A small, compact protein offers a binder little to wrap around. The site here was mostly exposed sheet and loops, where greasy side chains sat among polar and charged ones, and any polar group buried on binding would need a partner to replace its water. The target was a ubiquitin-like domain-containing protein from Pichiaceae, and the binder was an 86-residue minibinder. All structures and effects on binding below were computed, not measured.

Target sequence: MVEITIRSLTGRSIPVEIDLQQRVSDLKEVVEVKEGIPPAQQRFLFTGRQLDDDKTLAECGVANGSDLHLVLSLRGGML

Starting binder: GPRYRIEYATIRAPLSDDDPEEREFTIPVLRDENTGPDELVDAELEYGEKVFAFPMLYSDFEKIRSGDPDAKRILRRYIRRIEANQ

This is the structural model for those sequences.
């Protein structure tokens, strides 16, 4: 388990503990529980790139102490 | 995939049609580095106790950021859409 920080565009910060072997889709479920945001509306950005649901956080290069941006988008939720 | 940037616009405007008191709004948008003025960007806005996400034309965002004479009217149009979707 590591701790990462989820930052909104408005600058709010949400600390999340997660296993880096979990997938981005699993992170979206954790955030749904914490914030009530459906996974289909969540987009995660790390190092300026959008993270793919099927990749593990480790595959995305996420590590302990990483900052991820959470962007809410109905356009991304249509899938 | 594409690289993204966060851009900000700050404006003073009324929150609602019924309240002339102006508030400061800071409107972040997420922009693809290749986004043109006729394309949509992902914007967020605090309204009441919640944060709302919505698409915004990049040209509309630029007008708000630059203080265009239409900036308050443009912002009010997006806020009305938020109000209508509640």
């Amino acid at each position: 388990m590591v701790e990462i920080t989820i930052r909104s565009l408005t600058g709010r910060s949400i600390p999340v503990e997660i296993d880096l072997q979990q997938r981005v889709s699993d992170l979206k479920e954790v955030v749904e529980v914490k914030e009530g945001i459906p996974p289909a509306q969540q987009r995660f950005l790390f190092t300026g790139r959008q993270l793919d649901d099927d990749k593990t956080l480790a595959e995305c290069g996420v590590a302990n102490g990483s900052d991820l941006h959470l962007v809410l988008s109905l356009r991304g939720g249509m899938l | 995939g594409p690289r993204y940037r966060i851009e900000y616009a700050t404006i003073r405007a009324p929150l609602s049609d019924d309240d002339p008191e102006e508030r400061e709004f800071t409107i972040p948008v997420l922009r693809d580095e290749n986004t043109g003025p006729d394309e949509l960007v992902d914007a967020e806005l605090e309204y009441g106790e919640k944060v709302f996400a919505f698409p915004m034309l990049y040209s509309d965002f630029e007008k708000i950021r630059s203080g265009d004479p239409d900036a308050k009217r443009i912002l009010r149009r997006y806020i009305r859409r938020i109000e209508a979707n509640q």

Each trial was compared with the parent sequence, meaning the best design up to that point. Substitutions always refer to the binder.

Trial 1 was P28F+E44A, on the binder's second and third strands. The starting design had no reliable placement on the target, so neither Pro28 nor Glu44 had assignable contacts. When the pair was applied, predicted binding weakened. The placement stayed uncertain, and the two effects could not be separated.

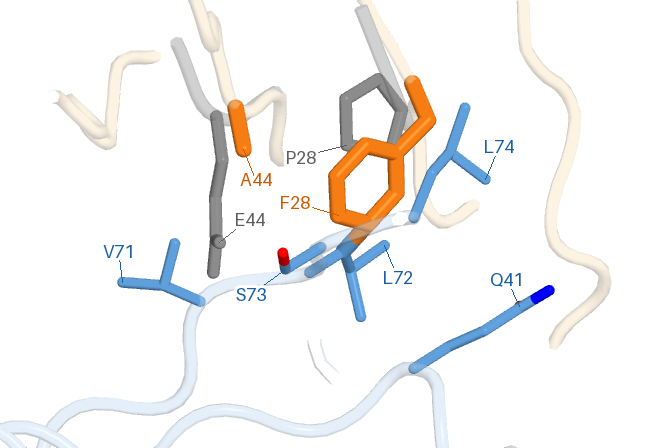
P28F+E44A near target Val71, Leu72 and Leu74, with the old binder laid onto the new pose (old side chains gray, new ones orange, target residues blue). The close-ups each come from a single predicted structure, whose polar contacts are dashed; a bond that most other predictions lack is treated as absent in the text.

Trial 2 made P28L alone, again replacing a proline with no known partners. Modeling suggested that the binder lost affinity. Leucine produced no trustworthy pose either, so there were no contacts to explain the loss.

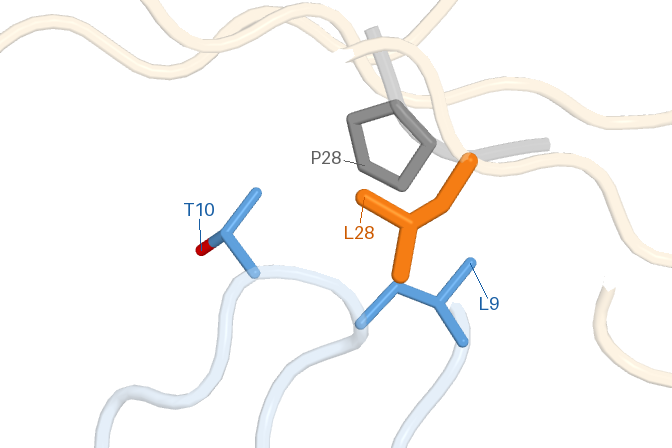
P28L beside target Leu9 and Thr10.

Trial 3 combined I6L on the first strand with A53E on the fourth, where the old contacts were equally undefined. The predicted consequence was weakened binding. The complex remained unresolved, and neither the reshaped hydrophobe nor the added charge could be singled out.

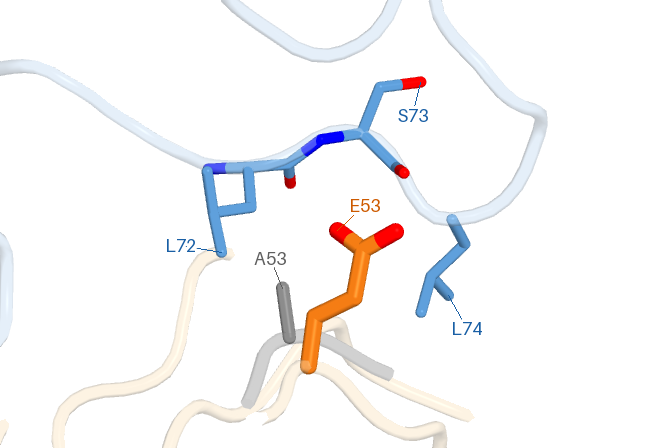
A53E near target Leu72, Ser73 and Leu74.

Trial 4 returned to the unplaced Pro28 with P28G. For this substitution, computed binding was higher, and it became the parent sequence. The binder now had a credible pose, with Gly28 just grazing target Leu9 and Thr10. Since leucine had not helped, removing proline was evidently not enough. I inferred that the position benefited from glycine's tiny size or its backbone freedom.

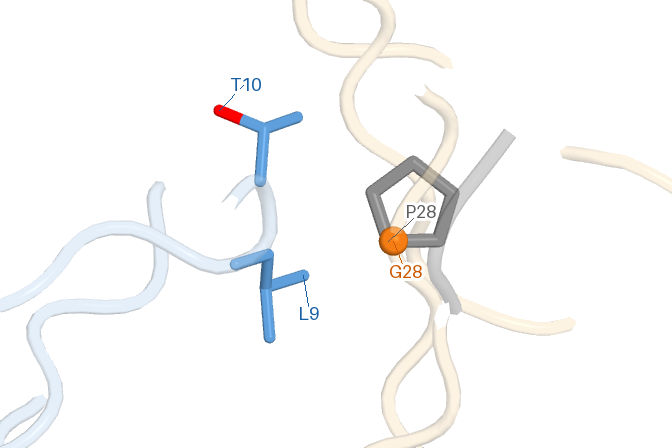
P28G beside target Leu9 and Thr10.

Trial 5 tested I27Y next door, where Ile27 had no consistent contact with the target. I'd call it a predicted loser for binding. The pose became uncertain again. No lost contact explained that, although a larger ring might have disturbed the binder's own packing.

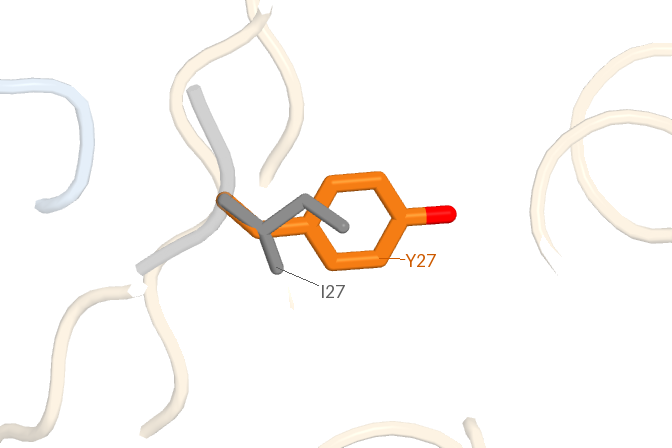
I27Y, with no target residue close enough to be drawn.

In trial 6, I6P replaced a first-strand isoleucine that rested against target Leu9 and His69. With proline there, predicted binding persisted essentially unchanged, and the parent sequence stayed. Pro6 kept His69 but gave up Leu9, suggesting that a compact nonpolar side chain was enough here.

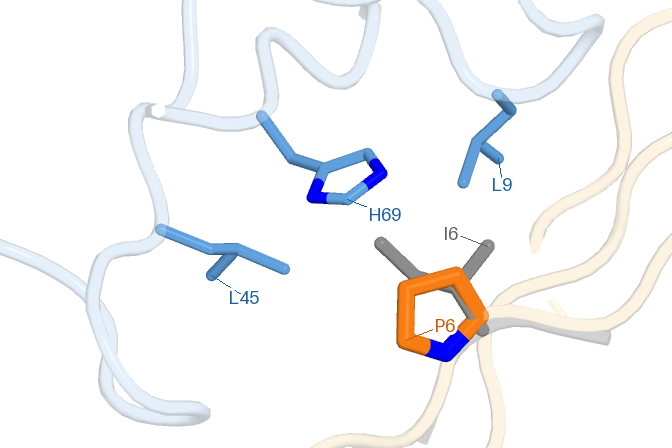
I6P among target Leu9, Leu45 and His69.

Trial 7 made E44A by itself. Binder Glu44 lay against target Leu9 and Leu72 and hydrogen-bonded to the Leu72 backbone. Modeling suggested a large loss of affinity. No dependable pose remained, plausibly because a methyl group could neither reach across those leucines nor accept a hydrogen bond.

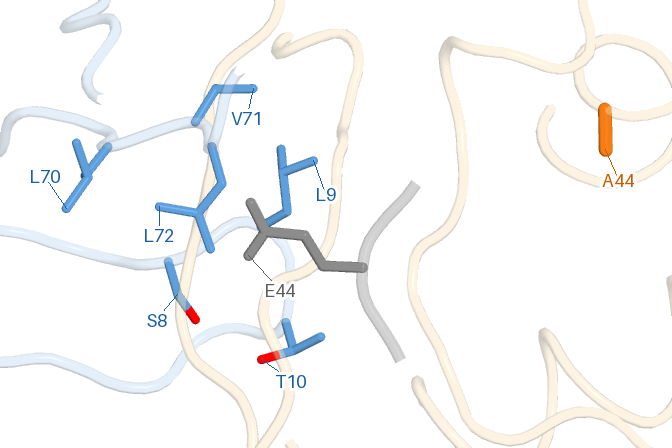
E44A laid onto the earlier design's pose, near target Leu9, Val71 and Leu72.

Trial 8, I6K, revisited the isoleucine touching target Leu9 and His69. The computed consequence was greatly weakened binding. The model could no longer place the binder with confidence. Given that proline was tolerated, the likely trouble was a long, charged side chain in a largely nonpolar contact.

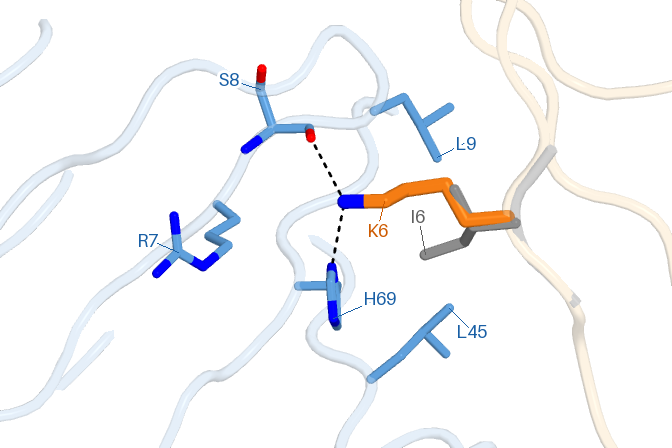
I6K among target Leu9, Leu45 and His69.

Trial 9 was L30W. On the second strand, binder Leu30 nestled against target Leu9, Leu45 and Val71. For tryptophan, predicted binding was far lower, and the pose lost its definition. A wide, rigid indole probably could not fit where leucine had met three aliphatic side chains at once.

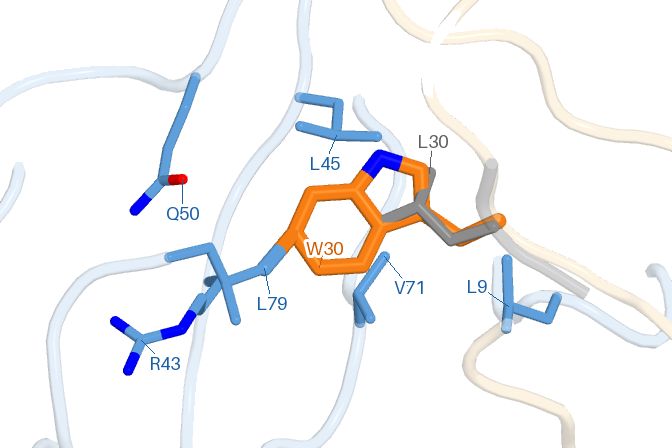
L30W facing target Leu9, Leu45 and Val71.

Trial 10 made F54L on the fourth strand, where Phe54 only brushed target Leu74. I'd call it neutral for predicted binding, and it was not carried forward. Leu54 made the same glancing contact, so the aromatic ring seemed to contribute little.

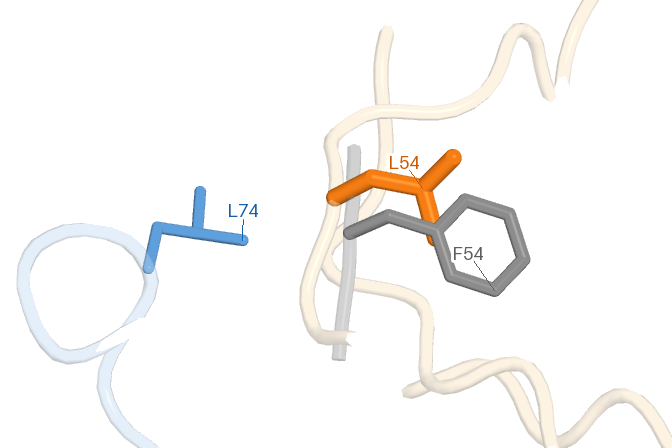
F54L beside target Leu74.

Trial 11 paired I6V+G28M. Binder Ile6 touched target Leu9 and His69, while Gly28 skimmed Leu9 and Thr10. When both were applied, modeled binding weakened sharply and the placement became unreliable. Crowding by methionine would fit the earlier results at position 28, but valine was never tested alone and could have shared the blame.

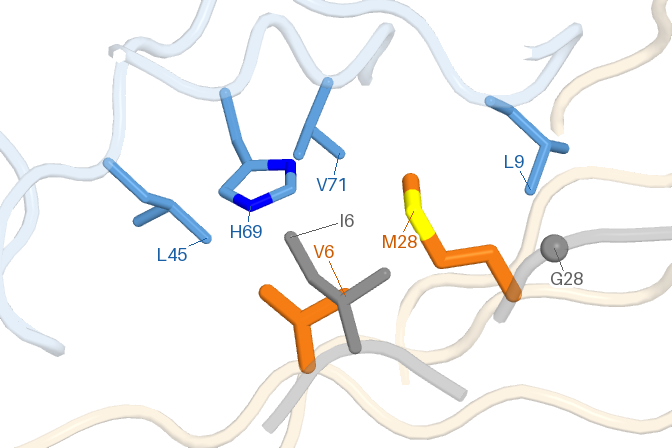
I6V+G28M, with target Leu9, Leu45, His69 and Val71.

Trial 12 was Y8Q on the first strand. Binder Tyr8 covered target Leu9, Thr10 and Gly11 and hydrogen-bonded to His69. Modeling suggested that the binder gained affinity, and this became the parent sequence. Gln8 traded those contacts for a hydrogen bond to the Leu9 backbone, while binder Pro55 lost its packing against target Leu74. A slim amide may have suited the loop's exposed backbone better than a bulky ring did, even with less surface in contact.

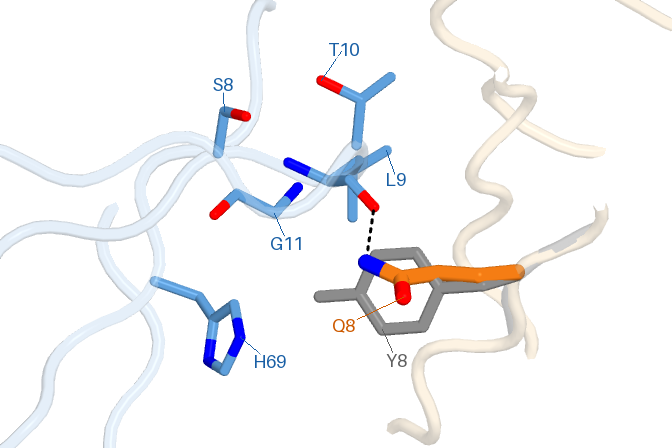
Y8Q near target Leu9, Thr10, Gly11 and His69.

Trial 13, L45V, shortened the binder's own Leu45, a third-strand residue in light contact with target Thr10. The predicted consequence was preserved binding, so the parent sequence stood. Valine touched Thr10 just as lightly, as might be expected at the margin of an interface.

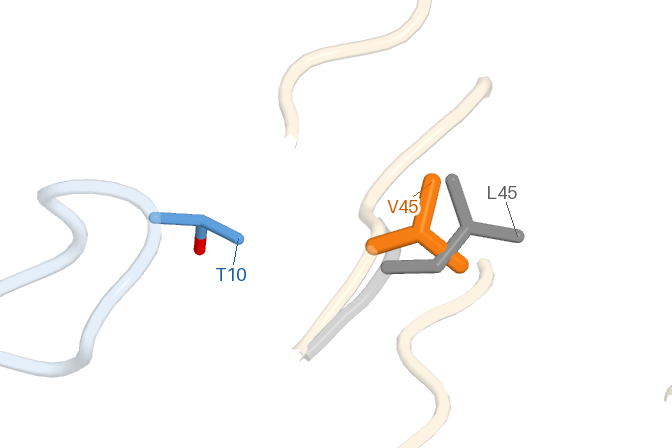
L45V in the binder, beside target Thr10.

Trial 14 put E44Y in place of the glutamate that spanned target Leu9 and Leu72 and bonded to the Leu72 backbone. For this substitution, computed binding was much lower, with no secure pose. As both alanine and tyrosine had fared badly, the position seemed to need glutamate's flexible reach, its charge, or both.

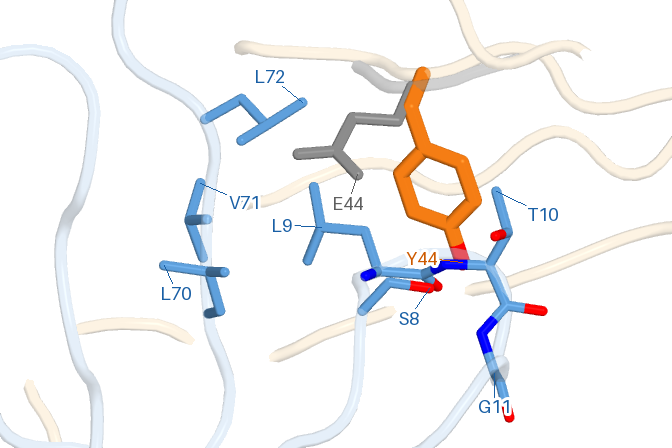
E44Y laid onto the earlier design's pose, near target Leu9, Val71 and Leu72.

Trial 15 combined V51S on the fourth strand with R81L in the second helix. Neither old residue made lasting contact with the target. I'd call the pair a predicted winner for binding, and it became the parent sequence. The new residues also stayed clear of the target, and binder Glu44 lost both its packing and its hydrogen bond with target Leu72. The contacts did not explain the gain, and neither substitution could be credited alone. The result also suggested that Glu44's value had not rested solely on that hydrogen bond.

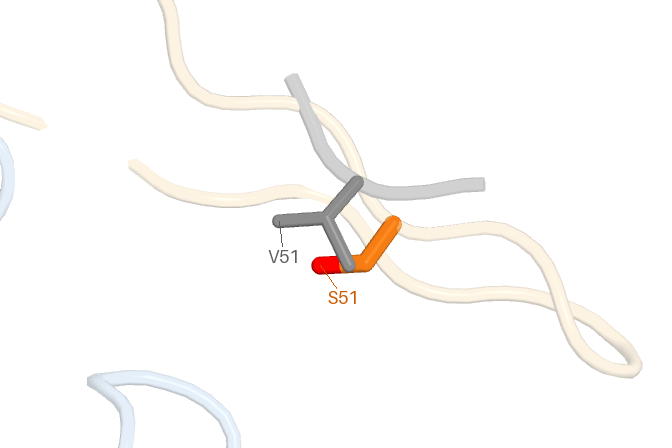
V51S, with no target residue close enough to be drawn.

Trial 16 was A43F+E46D, both on the third strand. Binder Ala43 grazed target Leu9. Glu46 lay against target Thr10 and Arg12, hydrogen-bonding to the former and forming a salt bridge with the latter. With both substitutions, predicted binding weakened greatly. Yet Asp46 kept all those interactions, Phe43 made no persistent contact, and binder Ala53 gained packing against target Leu74. The contacts gave little account of so large a loss, though a poorly accommodated ring or a strained, shorter salt bridge was possible.

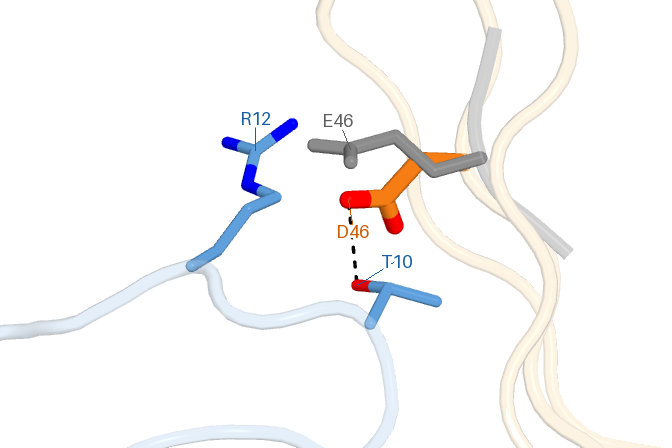
E46D beside target Thr10 and Arg12.

Trial 17 made Y4A on the first strand. Binder Tyr4 hydrogen-bonded to target Arg43, leaned on target Leu45 and shared a backbone hydrogen bond with target Gly48. Modeling suggested a steep loss of affinity. Ala4 kept only the backbone bond, and binder Gly1 lost its hydrogen bond to target Arg49. Tyrosine had probably anchored this end of the binder, with its ring covering the leucine and its hydroxyl engaging the arginine.

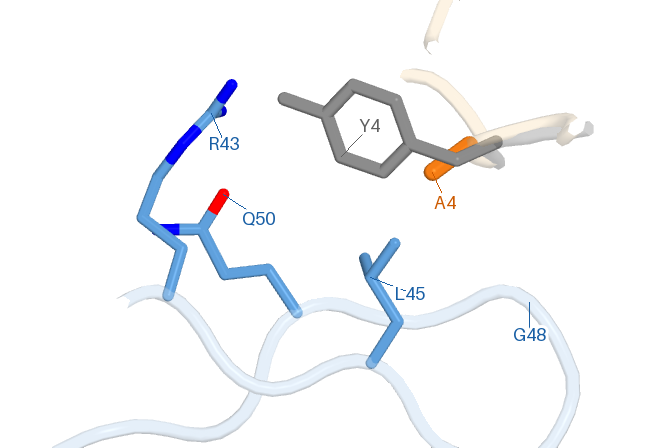
Y4A near target Arg43, Leu45 and Gly48.

The best design overall came from trial 15 and carried Y8Q+P28G+V51S+R81L. It had a confidently modeled interface and was predicted to bind far better than the start.

Final binder: GPRYRIEQATIRAPLSDDDPEEREFTIGVLRDENTGPDELVDAELEYGEKSFAFPMLYSDFEKIRSGDPDAKRILRRYIRLIEANQ

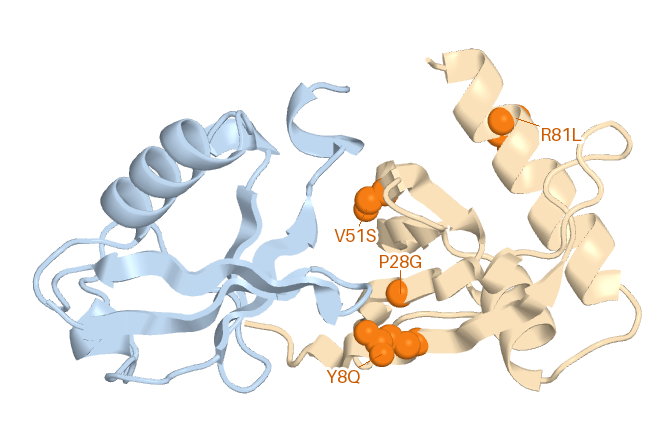
The final complex, with the target pale blue, the binder pale orange and the side chains that differ from the start as orange spheres.

The predictions favored a binder that covered the target's hydrophobic patch of Leu9, Leu45 and Val71 with closely fitted side chains. In the binder, that meant leucine at position 30, a compact nonpolar residue at 6 against target His69, and tyrosine at 4 to bridge target Leu45 and Arg43. Near the target's Leu9 and Thr10 loop, they favored glycine at 28, glutamine at 8 to bond with the backbone, and glutamate at 44.

Around that center, binder Asp42 and Glu46 formed salt bridges with target Arg43 and Arg12, while binder Ala53 and Pro55 touched target Leu72 and Leu74 in the final model. None of these four was tested alone. Binder positions 45 and 54 tolerated smaller hydrophobes, and the Ser51 and Leu81 pair helped without direct contact.

The predictions argued against extra bulk at binder positions 27, 28 and 30, lysine at 6, alanine or tyrosine at 44, trimming Tyr4 to alanine, and the A43F+E46D combination. On this surface, they generally favored fit and well-placed polar groups over larger side chains.